A tryptophan on a loop, beside a stretch of helix rich in nonpolar side chains, marks this site on a bacterial NAD(P)-dependent oxidoreductase. The binder is an 84-residue helical miniprotein. All structures and binding outcomes here are computed, not measured.

Target sequence: MERGQVELTNRKIGIIGLGTTGRMLADRALVFKMDVSYYSRTRKEEAEDSGLKYLPLDELLKQSEIISIHLPKSSVVLTEREFNLFGEGKILINTSLGLTFEKSSFLKWMQIPSNFSIFDGDGIGQFKQEFGEYERIISSDVVSGWTMEAKKRLAQKVIENIKNYLNV

Starting binder: MSEEVRKELRDLYEMLKNLHELMEMEDFEANFKFLFALRDLYKAAIAFLKRFGKSEKNREWFMKFLEAFENPKYLDEFKEVIDQ

This is the structural model for those sequences.
């Protein structure tokens, strides 16, 4: 891989919830040769035959660069403890309707400039106005892909974070 | 410009060029690559500033990177600064 090119191979993605949409994402990530782990309340051993690896939630949080949540409506899985395990420089995707995390803990985690979050479709729900003013929160249709405009907005927020580091 | 600074600015240039290419694509794979590219570029930019950002001249060169980050039409200008 040449410098500057991004490979997905062996990048660690954690899937929380292996319902229909979670399994679709996991299968695509395997096609991209990513290192795919999952957590669900009930272990799905048949999914592991295709290359998915089960991890307890704490281990999934510790090792994943990106986590995507595919849980039933408003199933809270991440509180302050879990965000501390996930750490900094990470990407969170929420595809579930409503919040799958404790709101105050999420907002505190999002204040760290290297953290990003993406909400799929109506996953942000009634918080769209409140979260729309936070840096690095984006709402887009993850299943069909981001538009160029959505990616430009996310990139602009990163530029603003760098400028803030420079105090300019 | 020192050899160390030039090497790191060249790395930033290549990462930024790739980011702008991914921004023009809308398929699922490119969007995942964009997420990692953007995060990695942020980390590399902050690392540059931590290591070299006390020098006013290094910060001037870094500002050319930011201009190119904001608008890809400045990519060639940034590359010219690096190659001098």
């Amino acid at each position: 891989m040449e410098r500057g090119q991004v490979e997905l191979t062996n990048r660690k993605i954690g899937i929380i919830g292996l319902g229909t949409t979670g399994r679709m994402l996991a299968d695509r990530a395997l096609v991209f040769k990513m290192d795919v782990s999952y957590y669900s309340r009930t272990r799905k051993e048949e999914a592991e035959d295709s290359g998915l690896k089960y991890l307890p939630l704490d281990e999934l949080l510790k090792q994943s660069e990106i986590i995507s949540i595919h849980l039933p409506k408003s199933s809270v899985v991440l509180t302050e403890r879990e965000f501390n395990l996930f750490g900094e420089g990470k990407i969170l995707i929420n595809t579930s309707l409503g919040l799958t995390f404790e709101k105050s803990s999420f907002l505190k985690w999002m204040q760290i400039p290297s953290n990003f979050s993406i909400f799929d479709g109506d996953g942000i729900g009634q918080f769209k106005q409140e979260f729309g003013e936070y840096e690095r929160i984006i709402s887009s249709d993850v299943v069909s892909g981001w538009t160029m405009e959505a990616k430009k907005r996310l990139a602009q927020k990163v530029i603003e974070n760098i400028k803030n580091y420079l105090n300019v | 410009m020192s050899e160390e600074v030039r090497k790191e600015l060249r790395d930033l240039y290549e990462m930024l060029k790739n980011l702008h290419e991914l921004m023009e694509m809308e398929d699922f794979e490119a969007n995942f690559k964009f997420l990692f590219a953007l995060r990695d570029l942020y980390k590399a930019a902050i690392a540059f500033l931590k290591r070299f950002g006390k020098s006013e001249k290094n910060r001037e060169w870094f500002m050319k990177f930011l201009e190119a980050f904001e608008n890809p039409k400045y990519l060639d200008e940034f590359k010219e600064v690096i190659d001098q």

Edits are always to the binder, and each variant is compared with the working design, the best so far.

## Variant 1

Q: What does N31->F/K33->Y do in helix 2?

A: It brings a large predicted loss. F31 still touches target W146 but cannot make asparagine's hydrogen bond to target K151. Y33 trades target V6 for target F32. The missing bond may matter, though neither edit is tested alone.

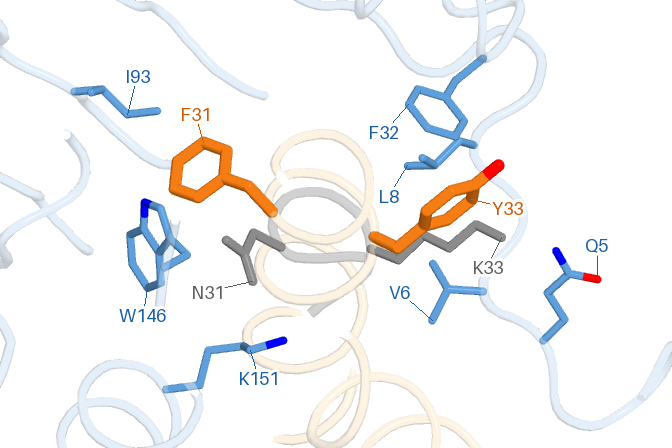
N31->F/K33->Y near target W146, K151 and L8, with old side chains gray, new ones orange and target residues blue. Throughout, dashed lines are the polar contacts of just the one model drawn; the text follows the consensus of the predictions, so the two can differ.

## Variant 2

Q: How does E26->D/Y42->F fare?

A: It is predicted to be neutral. The shorter D26, in the loop after helix 1, loses a hydrogen bond to the target M148 backbone. F42 keeps tyrosine's contacts with target P113, S114, V158 and I162, suggesting that the hydroxyl is dispensable.

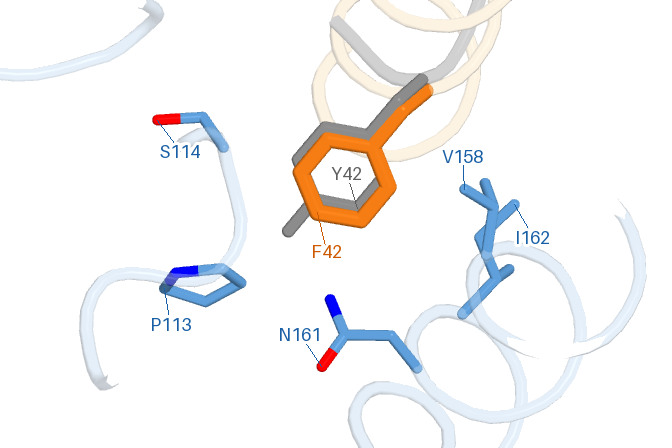
Y42->F beside target P113, V158 and I162.

## Variant 3

Q: What follows from D11->E/N18->E/F28->D/K43->Q?

A: Predicted binding is about the same. E11 preserves a salt bridge to target R3, E18 still bonds to the target backbone, and Q43 has little contact. D28 gives up packing on target L25 for a salt bridge to target R28, possibly an even trade.

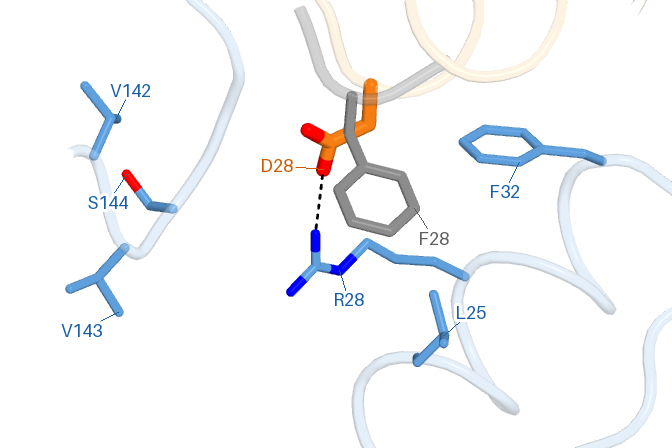
F28->D near target L25, R28 and F32.

## Variant 4

Q: And M15->I/M25->G/F28->W/F32->D?

A: This ranks far worse. I15 and G25 retain their contacts, while W28 loses target L25. Binder F32 had nestled among target L8, I13, L25 and M34, but D32 finds no lasting partner. A charge facing that nonpolar pocket is the likeliest cause.

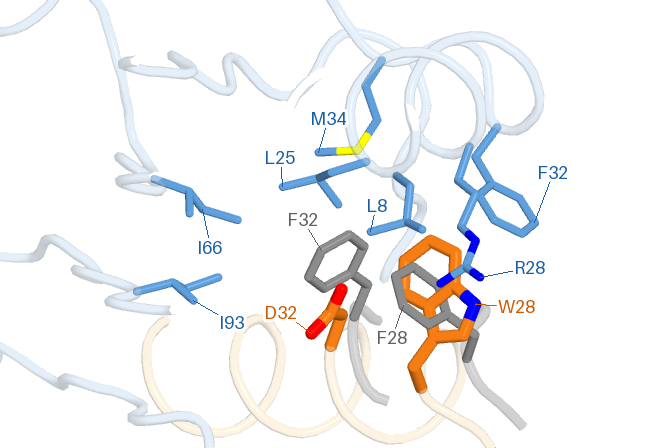
F28->W/F32->D near target L8, L25 and M34.

## Variant 5

Q: What is the effect of F36->M/L49->T in helix 2?

A: The variant is predicted to bind more weakly. M36 loses target L8 and M34 while reaching V6. T49 still meets target Y165 and L166, but its smaller, more polar side chain may cover them less well.

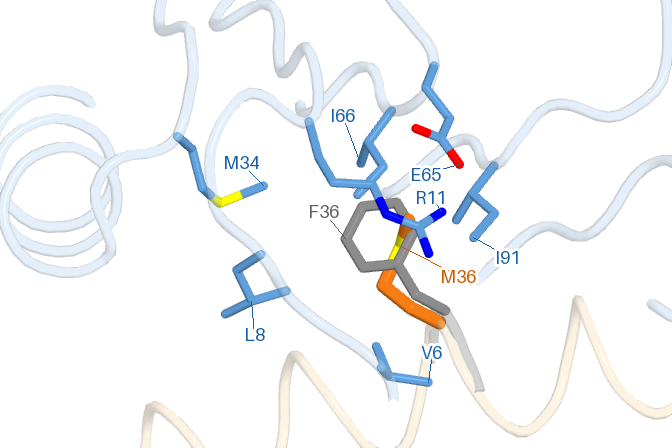
F36->M among target V6, L8, R11 and M34.

## Variant 6

Q: How does N18->Q/N31->Y compare?

A: It is predicted to be deleterious. In helix 1, Q18 shifts its hydrogen bond from the backbone of target G4 to that of V6. Y31, like F31, touches target W146 without bonding to K151, again hinting that this bond is useful.

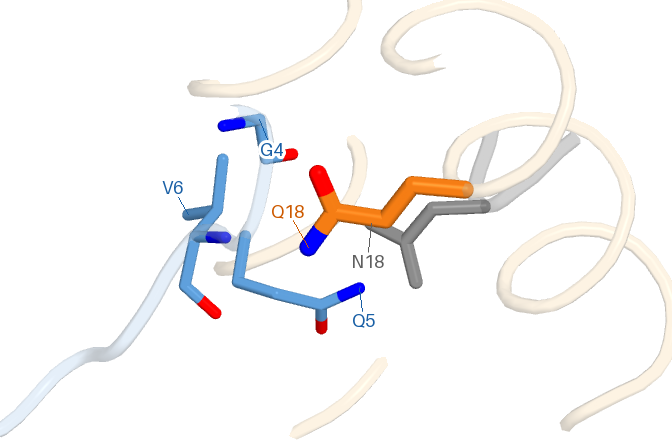
N18->Q alongside target G4, Q5 and V6.

## Variant 7

Q: What happens with F32->I/A45->K?

A: Predicted binding is much weaker. I32 holds on to target L8 and M34 but no longer reaches I13 or L25, so this pocket may need size as well as nonpolar character. K45 could also contribute by placing a charge near the nonpolar target I162.

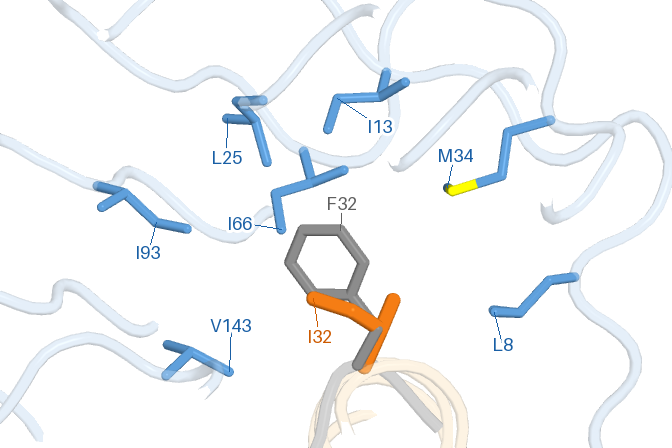
F32->I facing target L8, I13, L25 and M34.

## Variant 8

Q: Where does E14->Y/E29->F rank?

A: It ranks worse. Y14 now lies against target R3, and F29 touches target F32 as the glutamate did. The contacts offer no clear explanation.

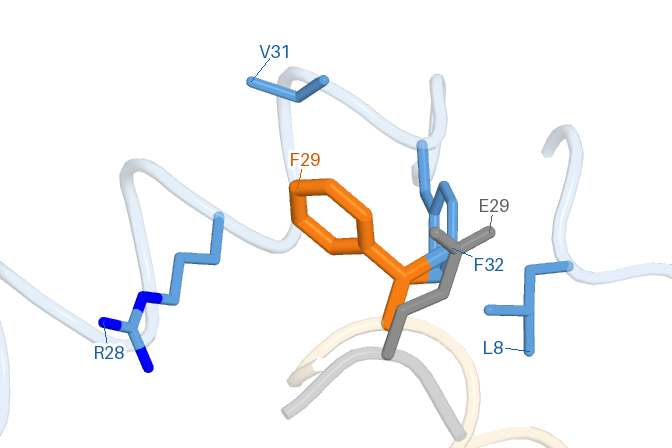
E29->F next to target F32.

## Variant 9

Q: What comes of E26->D/F28->E/F36->I/M63->E?

A: A predicted gain makes this the working design, with all four edits carried forward. E28 forms a salt bridge to target R28 while still packing on target F32. The smaller I36 keeps target R11 and I66 and adds V6, losing L8, M34 and E65. D26 drops the bond to target M148, and E63 in helix 3 has no persistent contact. The charge pair may help, but D28 made one without a net gain, and no edit is isolated.

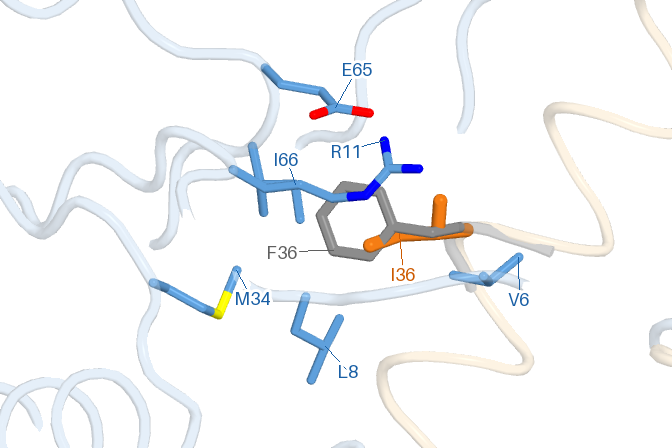
F36->I near target V6, R11 and I66.

## Variant 10

Q: What does M25->E/I46->L/L66->K/E70->R do?

A: It gives a predicted loss. E25 keeps the backbone bond to target K151, and L46 adds target P113 and I162. In helix 3, R70 switches the salt bridge from target K163 to E160, and K66 loses leucine's packing on target I162. Uncovering that nonpolar surface is a plausible cost.

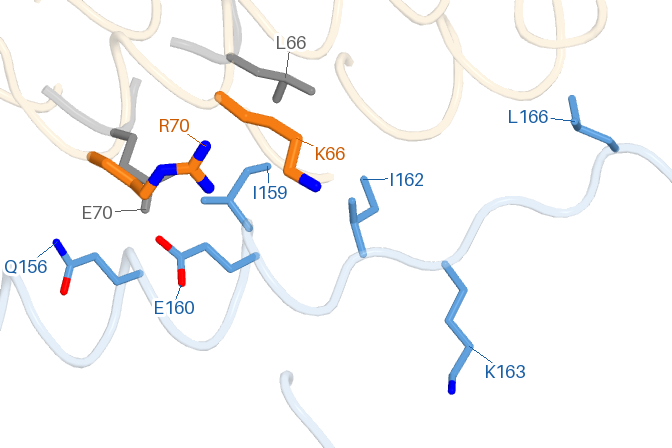
L66->K/E70->R near target E160, I162 and K163.

## Variant 11

Q: How does E21->P/E28->K/I36->V/I46->D fare?

A: It is predicted to bind far more weakly. K28 cannot pair with the like-charged target R28, V36 retains only target R11, and D46 largely loses target Y165. P21 may also distort helix 1. Any of these could contribute.

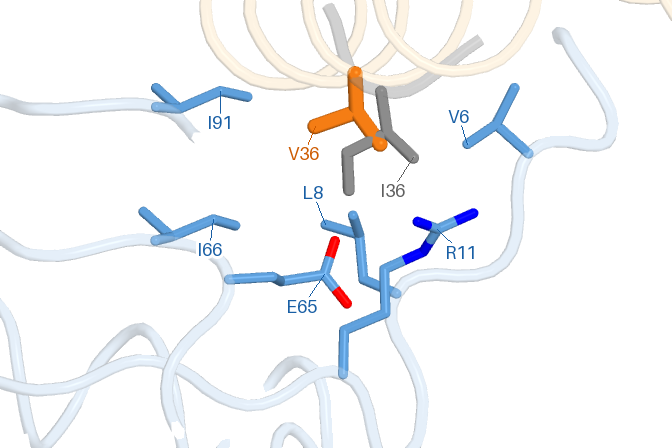
I36->V near target V6, R11 and I66.

## Variant 12

Q: What about E14->Y/M23->I in helix 1?

A: The ranking is essentially unchanged. Y14 again meets target R3. I23 still packs on target K152 and bonds to K151 through its own backbone, which needs no particular side chain. Tolerance of Y14 here tentatively points to F29 as the problem in variant 8.

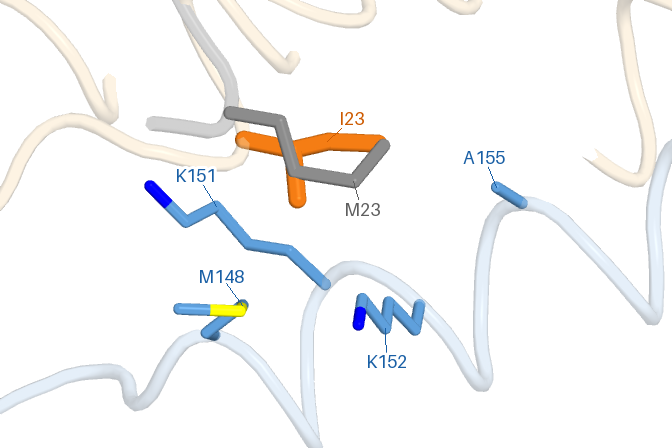
M23->I beside target K151 and K152.

## Variant 13

Q: What results from L35->R/L38->M/L49->I/E70->L?

A: The predicted loss is large. R35 loses target I91 and brings a charge against target I118 and W146, probably a poor match. M38 and I49 keep their partners, while L70 exchanges the salt bridge to target K163 for more packing.

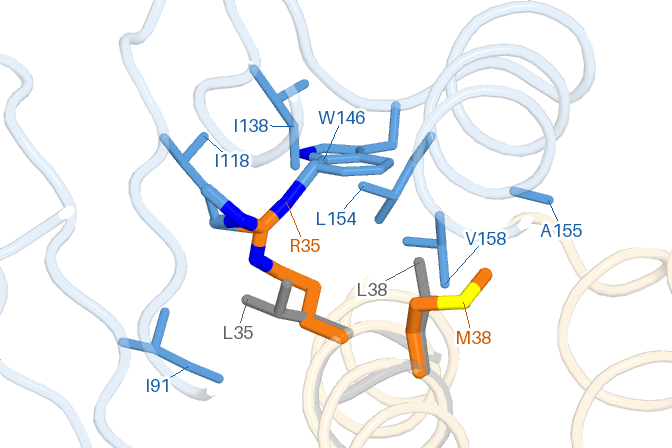
L35->R/L38->M near target I91, I118, W146 and V158.

## Variant 14

Q: How does L35->I/F62->L compare?

A: It is predicted to bind more tightly, and both edits enter the working design. I35 stays on target I91 and moves from I118 and W146 to F116. In helix 3, L62 only grazes target I162 and L166, where phenylalanine had packed. Binder D26 gains a hydrogen bond to the target G145 backbone. The binder may sit better overall, but the two edits cannot be separated.

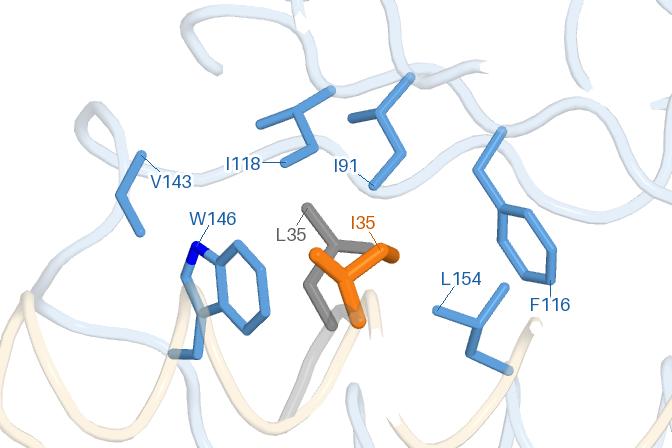
L35->I near target I91, F116 and W146.

## Variant 15

Q: What is the effect of E24->K/E28->F/I36->F/R39->P?

A: It is predicted to be strongly deleterious. K24 mostly loses target M148, and F28 gives up the salt bridge to target R28. F36 regains its original contacts. P39 removes a salt bridge to target E65 and a hydrogen bond to the target G89 backbone, and it may also kink helix 2.

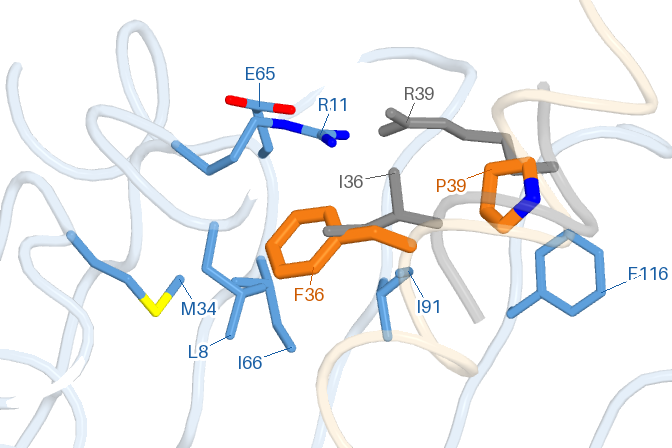
I36->F/R39->P near target R11, E65 and F116.

## Variant 16

Q: Where does D26->Q/N31->Q/L66->F/E70->Y rank?

A: It ranks much worse. Q26 loses hydrogen bonds to the backbone of target G145 and W146, and Q31 loses those to target V143 and K151. F66 and Y70 add contacts along the target helix, apparently without compensating. The shorter side chains seem to fit the tryptophan loop better.

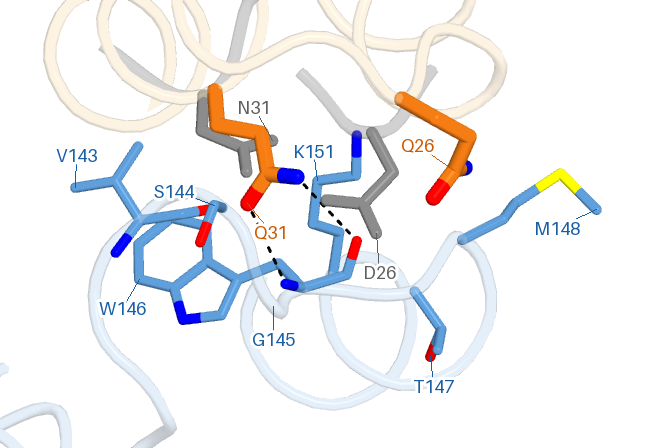
D26->Q/N31->Q around target V143, G145, W146 and K151.

## The resulting design

Variant 14 is the best overall, combining E26->D/F28->E/L35->I/F36->I/F62->L/M63->E. It ranks far better than the start, and its interface is predicted with confidence.

Final binder: MSEEVRKELRDLYEMLKNLHELMEMDDEEANFKFIIALRDLYKAAIAFLKRFGKSEKNREWLEKFLEAFENPKYLDEFKEVIDQ

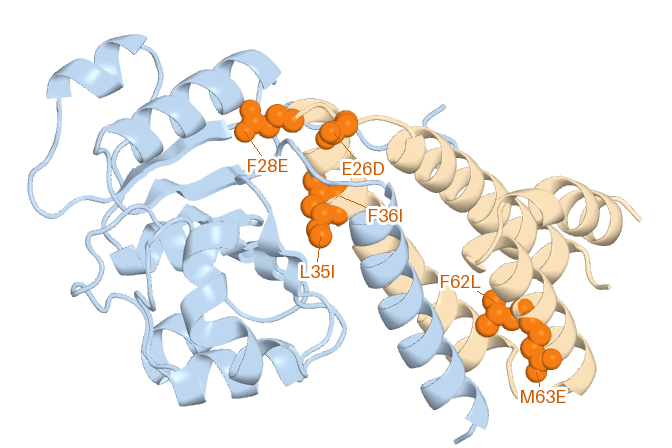
The final complex, with the target pale blue, the binder pale orange and side chains that differ from the start as orange spheres.

## What the target wants

The predictions favor a nonpolar core on binder helix 2, though every inference comes from combined edits. Position 32 suits phenylalanine, which fills the pocket at target L8, I13 and L25. Isoleucine suits 35 and 36. L38, an aromatic at 42, I46 and L49, together with L66 and F69 on helix 3, cover the target helix from L154 to L166.

Around that core, the predictions favor specific polar partners: N31 for target K151 and V143, D26 for the backbone of the tryptophan loop, an acid at 28 for target R28, and R39 for target E65 and G89.

They disfavor charges at binder positions 32, 35, 46 and 66, a smaller residue at 32, a larger one at 31, lysine at 28 and proline within the helices. Extra packing alone is no guarantee of a predicted gain, especially when hydrogen bonds or salt bridges are lost with it.